Mutating a nanobody against a DUF1573 domain-containing protein

The starting design was a 118-residue nanobody modelled against a DUF1573 domain-containing protein from Sandaracinus amylolyticus.

Target sequence: MKGMHRRAALLTVLALSLSASIAHADLVPSPPPLLTIRGQDSMVTTNTGAPTHAFFTLHNGGSVPVQVRIEALVCLLPNMRLPLTVRAVLVDSRDAGRTIAVAPGQDVPIEVLFDGLSEEAARGSSWSFELRADVRGERDGRVHATSTVRRGIRHPIRHAR

Starting nanobody: QVQLQESGGGLVQPGGSLRLSCAASGSLSDDSDMGWYRQVPGKERELVATINDDGNTLFADSARGRFTISRGNAKNTVYLQMNNLKPEDTAVYYCWSFDFERGWEETWGQGTQVTVSS

In silico complex, binder last:
Amino acid sequence: MKGMHRRAALLTVLALSLSASIAHADLVPSPPPLLTIRGQDSMVTTNTGAPTHAFFTLHNGGSVPVQVRIEALVCLLPNMRLPLTVRAVLVDSRDAGRTIAVAPGQDVPIEVLFDGLSEEAARGSSWSFELRADVRGERDGRVHATSTVRRGIRHPIRHAR
Amino acid sequence: QVQLQESGGGLVQPGGSLRLSCAASGSLSDDSDMGWYRQVPGKERELVATINDDGNTLFADSARGRFTISRGNAKNTVYLQMNNLKPEDTAVYYCWSFDFERGWEETWGQGTQVTVSS
């Protein structure tokens, strides 16, 4: 009789150790999403114009479709970050809303239209925009990317020579 | 969850001054901004002034030189001192905060009316 009781106690200890290992694994931070965002540099060609668009590409490096929700956009200033208002997210020049489905292996170029660039920031010649998005799918999480817009130089005399 | 409570709005004559105050309930991270926006009916809400955790500030052109912004020592309060007020400053003033560490979380107050009228 005692031998069966001791073997049952041993199995109970093994089961509890396994459960503890599983619980400990649940406390490890989740791996980052397999969806990535890449910023795309662009140019504003007017002397007085300010950017109203920032460009990014979504890439699903995973094996299942994911949904990407565009959450926020900020302008990066030398000593401060300026949150902007996202007006629209365009895919193929059409408003796609804030949530974009990305198939496995797909690249989806997006344009983020925004308002709220301050008067002082708009007078610059180069702007960096940071996009935040939430990913739902294979591996949930948050992703960020930076895109740069530069003011092009219009020089009417240059081509006259 | 952060909630913002404004105070200090009211009616004032042109050339007068007002001080707006705002307190955050709950915790803003060390990487957070606070500030003030305003809205005239029928127009877009516009920036007035913001201040980050390091004390760096950003002002609208219309506010620069007349308004000052400061943040309390515990960094959960923000103050807007408005001097030499003009009728064009009449608006609803909203306290605003943005937390860059906790999910880029934006929070707005309920707004306080500022009216500049002779």

Residues are numbered sequentially along each chain, without an antibody numbering scheme. All structures and binding outcomes here came from computation, not experiment.

The nanobody sat across target residues N79 to P83, mostly a strand. In its CDR1, D31 formed a salt bridge with target R81. In CDR2, N52 and N56 hydrogen-bonded to the backbone of target N79, while L58 rested against M80. In CDR3, W96, F98 and F100 gathered around target P83, and W104 lay over A72, V74, E130 and R132. Framework residues D61 and R64 paired with target R123 and E120, respectively. Each step was compared with the parent sequence, the best design up to that point.

Step 1 combined D31S and F100K, and predicted binding was reduced. The variant could not be placed reliably on the target. Serine gave up the charge that paired with target R81, and lysine put a positive charge where a ring had met R81 and P83. Either could have been responsible.

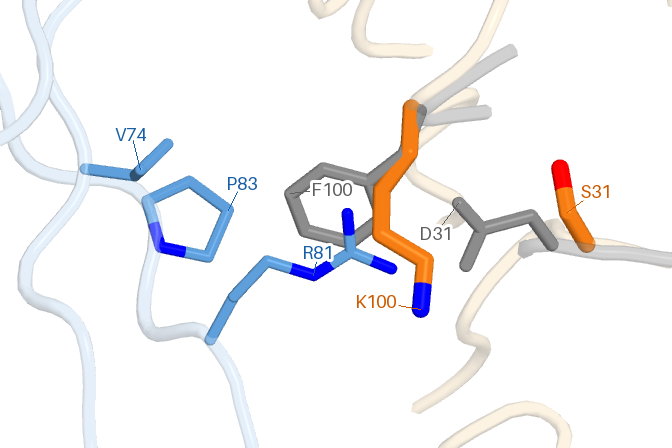
D31S and F100K overlaid on the parent's pose near target V74, R81 and P83, with old side chains gray, new ones orange and target residues blue. Each close-up shows one of several predicted models, with close polar atoms joined by dashes; the description keeps to bonds found in a majority of the models.

In step 2, L58V gave a far poorer predicted binder. Leucine had leaned against target M80, and valine is one carbon shorter. Lost reach may have mattered in this background, but the model was too uncertain to show it.

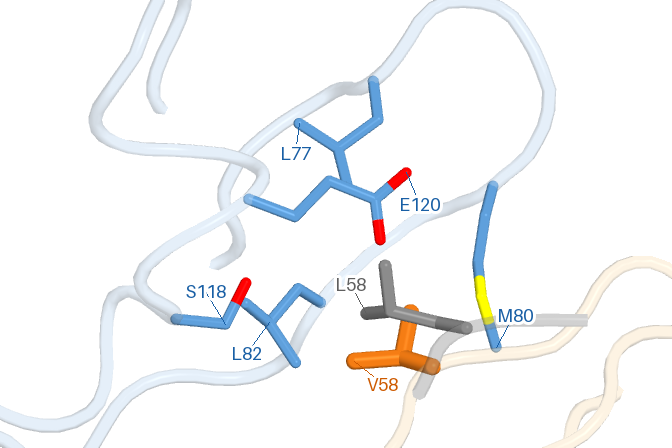
L58V near target L77, M80 and L82.

Step 3 tried L58Y with F98Q, and predicted binding was much weaker, with no dependable binding arrangement. Tyrosine added bulk beside target M80, while glutamine replaced a ring against P83 with a polar amide. Their effects could not be separated.

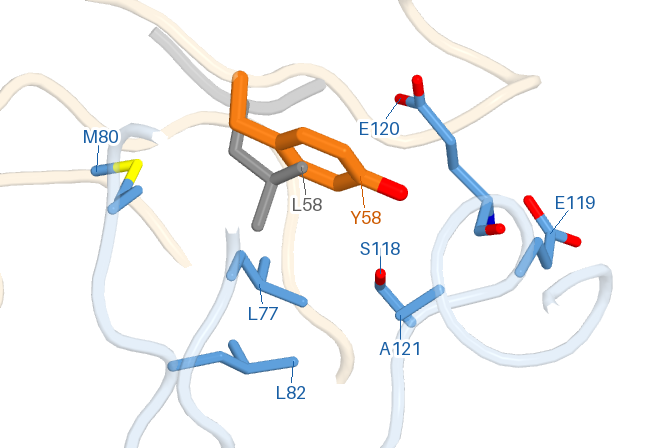
L58Y overlaid on the parent's pose near target L77, M80 and L82.

F98D and F100Y, in step 4, reduced predicted binding and left the pose uncertain. Both phenylalanines had touched target P83. A carboxylate is a poor partner for proline's nonpolar ring, so F98D was a plausible culprit, although the tyrosine was not tested alone.

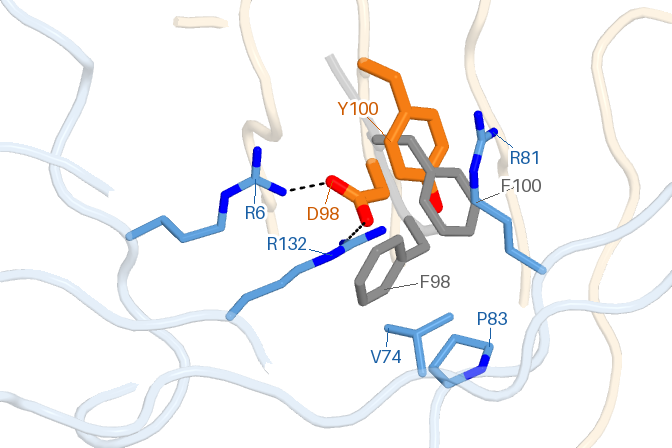
F98D and F100Y near target V74, R81, P83 and R132.

Step 5 was T50F, which made predicted binding much weaker. Threonine had only grazed target M80. No trustworthy complex emerged, but a phenyl ring may simply have been too large for the space.

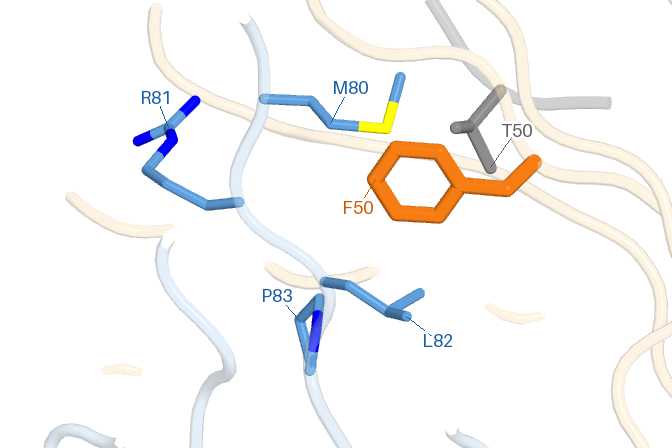
T50F beside target M80 through P83.

With W96L in step 6, predicted binding was greatly reduced and the nanobody had no settled position. Tryptophan had rested against target P83. Aromatic faces stack well on proline, and leucine, though hydrophobic, probably could not supply the same broad surface.

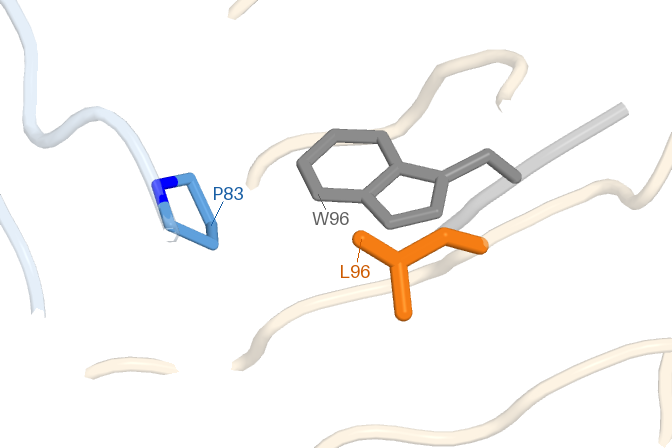
W96L beside target P83.

Step 7, F100Q, yielded a much poorer predicted binder that could not be docked convincingly. This single mutation suggested that the phenyl ring against target R81 and P83 mattered in its own right, and that a flexible polar chain could not replace it.

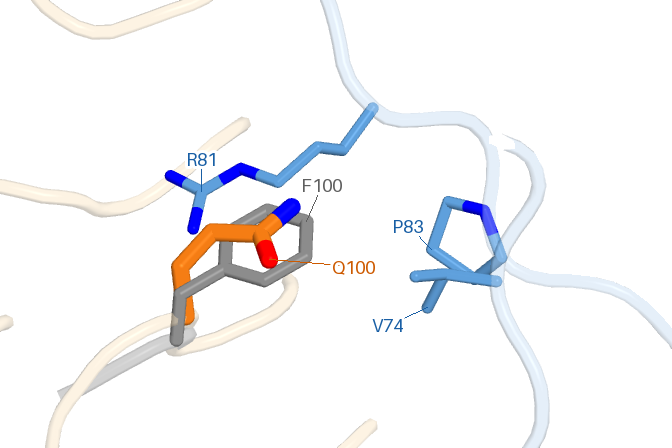
F100Q overlaid on the parent's pose near target V74, R81 and P83.

Step 8 paired T50S with N52D, and predicted binding was far weaker, again without a reliable pose. Asparagine had touched target M80 and hydrogen-bonded to the N79 backbone. Aspartate lacks the amide donor, which may have broken that bond, though serine also removed a methyl group near M80.

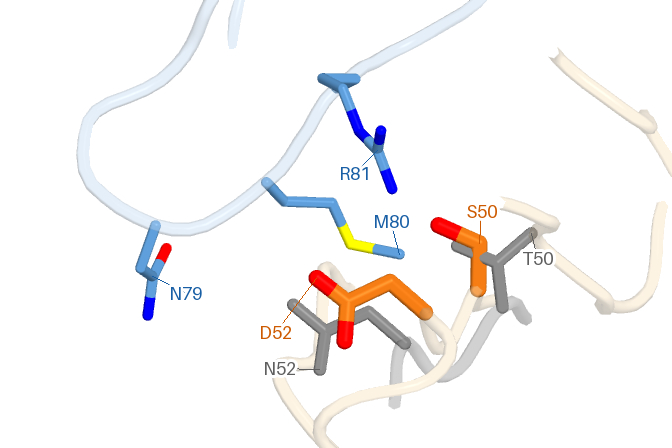
T50S and N52D near target N79, M80 and R81.

In step 9, D33V with G103T improved predicted binding. Aspartate had only brushed target M80 and R81, whereas valine settled against P83, a sensible nonpolar match. Glycine's backbone hydrogen bond to target R132 was lost, and threonine just reached R142. CDR3 also rearranged: F98 and F100 took over target A72 and V74 from W104, and F100 gained a backbone bond to R132. Neither mutation could be credited alone, and both entered the parent sequence.

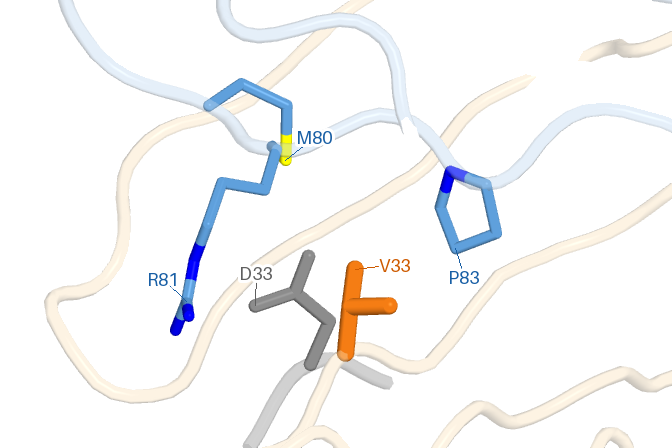
D33V near target M80, R81 and P83.

Step 10 introduced D31S and F100V, and predicted binding was sharply reduced. The variant had no well-defined placement. It lacked both the acid that paired with target R81 and the ring that now spanned V74, R81 and P83, so the cost of each remained unknown.

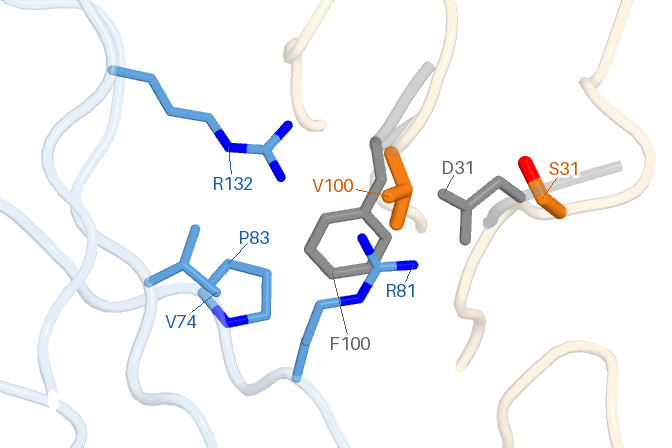
D31S and F100V overlaid on the parent's pose near target V74, R81, P83 and R132.

F100I alone, in step 11, made a far poorer predicted binder, with an uncertain pose. Isoleucine kept the position hydrophobic, so hydrophobicity was apparently not enough. The length and flat shape of phenylalanine seemed to suit the surface formed by target V74, R81 and P83.

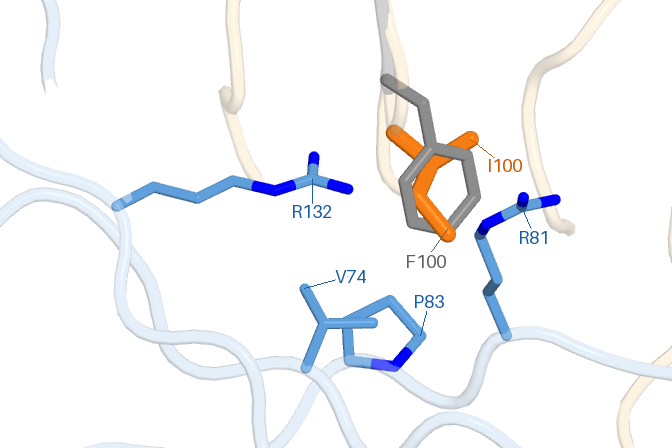
F100I near target V74, R81, P83 and R132.

Step 12 was E106F, and predicted binding was stronger. Glutamate had made no lasting contact, but phenylalanine lay along target P83, L84 and T85, probably burying more of the strand's surface. Binder L47 and T50 also gained contacts with target S118 and M80. The gain came even though F100 lost its P83 contact and its backbone bond to R132, and binder R102 lost one to R142. F106 was carried forward.

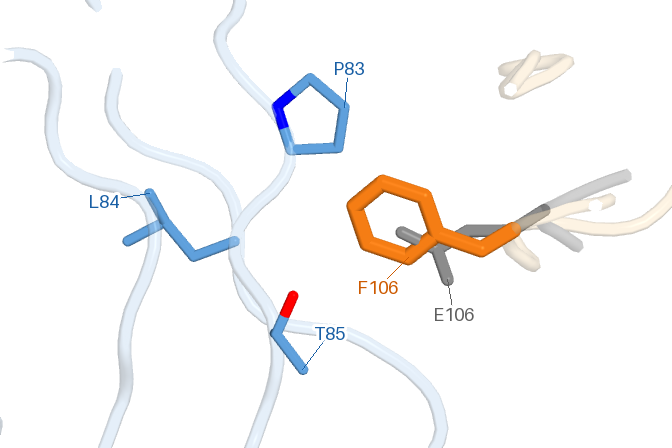
E106F beside target P83, L84 and T85.

Step 13 combined L58V and E105G, giving a better predicted binder. Leucine had by now reached target M80, L82 and E120, while valine kept only M80. Glutamate 105 had no stable partner, and glycine lightly touched target A72. Binder Y37, E44 and F59 gained contacts with target T85, R87 and S118, respectively, although D61 lost its salt bridge to R123.

The same L58V had greatly reduced predicted binding in step 2, so its effect depended on context or was outweighed here. Glycine may have let CDR3 settle closer, but it was never tested alone. Both mutations joined the parent sequence.

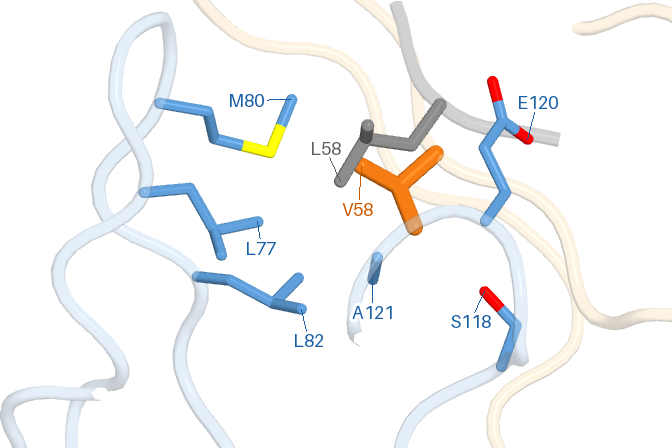
L58V near target M80, L82 and E120.

In step 14, T57A with E101L left predicted binding essentially unchanged. Position 57 only skimmed target M80 with either side chain, and position 101 made no consistent contact before or after. New hydrogen bonds to target R132 and D134 appeared elsewhere, while contacts with T85 and E119 disappeared. The parent sequence was retained.

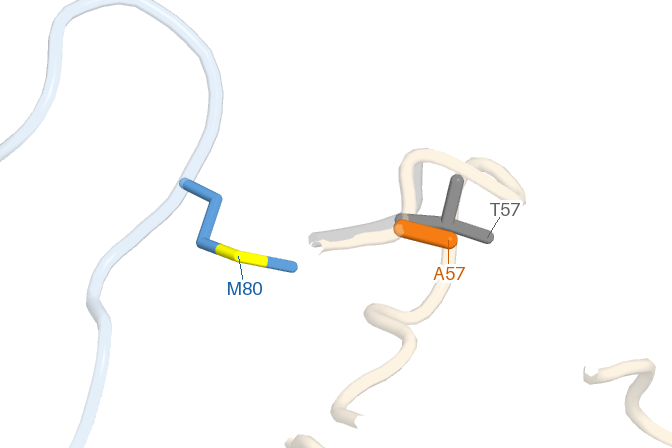
T57A near target M80.

Step 15 tried I51V with T57A, and predicted binding was about the same. Both positions stayed at the fringe of target M80, so trimming them probably removed little useful surface. Gains at target L84, A121 and R132 accompanied losses at T85 and E119, and neither mutation was kept.

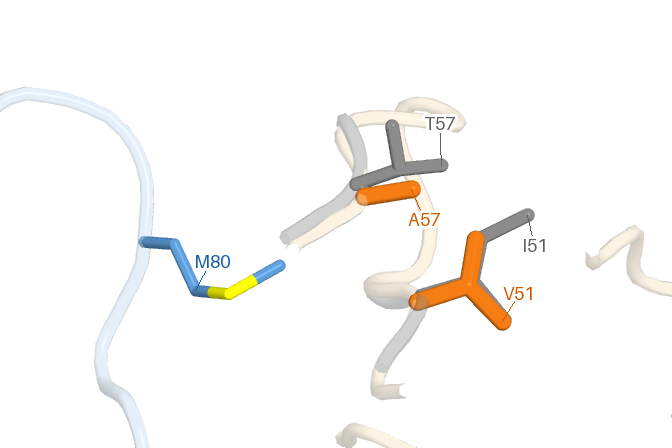
I51V and T57A near target M80.

N56W and F106W, in step 16, produced a poorer predicted binder. W56 still touched target N79 but lost asparagine's backbone hydrogen bond. W106 kept target P83 and L84 but no longer met T85, and binder D61 lost contacts with S118 and E119. Larger rings evidently did not guarantee a better fit, and the pair was dropped.

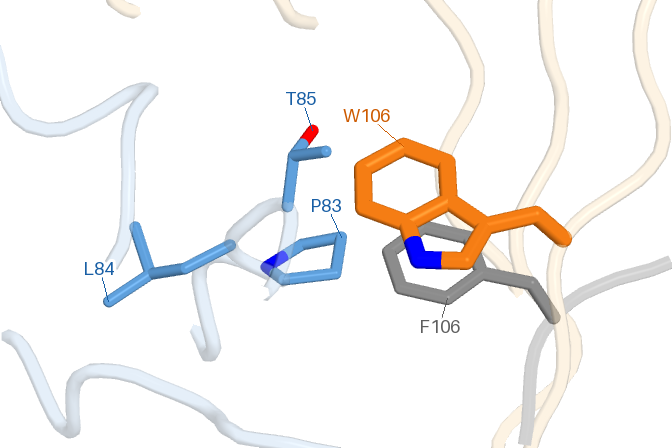
F106W beside target P83, L84 and T85.

Step 17 paired G105A with F106L, and predicted binding was much weaker. Alanine lost glycine's light contact with target A72, and leucine only grazed the P83 to T85 stretch that phenylalanine had covered. Binder Y37, D61 and F98 also lost contacts. Lost aromatic surface was a likely cause, though a stiffer loop could have contributed.

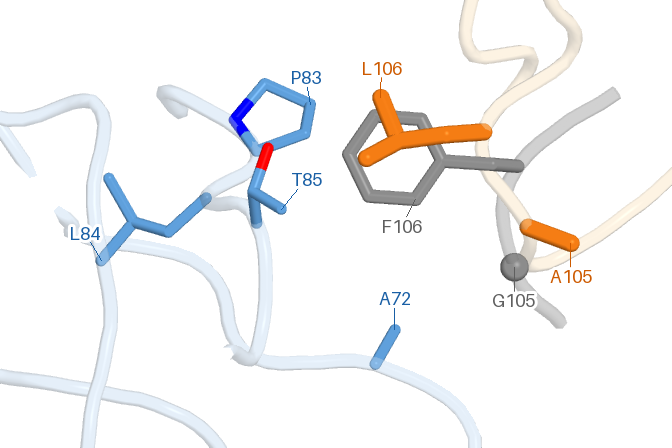
G105A and F106L near target A72, P83, L84 and T85.

The best design overall came from step 13 and carried D33V, L58V, G103T, E105G and E106F. It was a far better predicted binder than the starting design, with a confidently modelled interface.

Final nanobody: QVQLQESGGGLVQPGGSLRLSCAASGSLSDDSVMGWYRQVPGKERELVATINDDGNTVFADSARGRFTISRGNAKNTVYLQMNNLKPEDTAVYYCWSFDFERTWGFTWGQGTQVTVSS

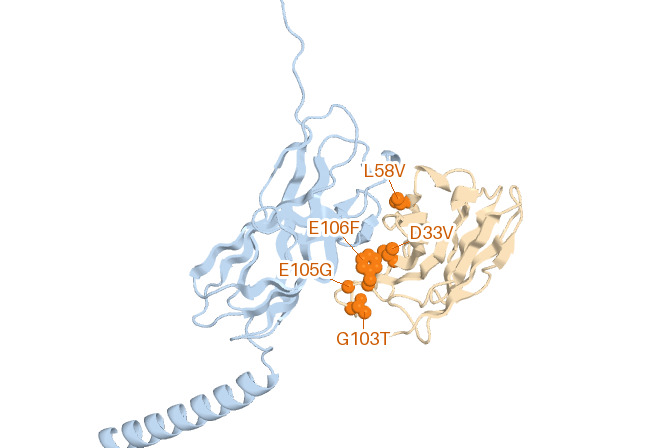
The final complex, with the target pale blue, the nanobody pale orange and side chains that differ from the start as orange spheres.

For this target, the predictions favored nonpolar, largely aromatic cover around P83, supplied in the final model by binder V33, W96, F98, F100 and F106. Single mutations supported tryptophan at 96 and phenylalanine at 100 and 106, while evidence for the other two came only from pairs. Beside target M80, they favored modest side chains at binder positions 50 and 58, with the latter depending on context.

Polar contacts surrounded this core. Binder N52 and N56 hydrogen-bonded to the target N79 backbone, Y37 bonded to T85, and D31, E44 and R64 paired with target R81, R87 and E120. These were not tested individually, but every variant that changed D31, N52 or N56 was a poorer predicted binder. Binder positions 51, 57 and 101 appeared tolerant of the changes tried. The predictions argued against a bulky ring at 50, and above all against replacing the aromatic rings around target P83 with polar, charged or smaller aliphatic side chains.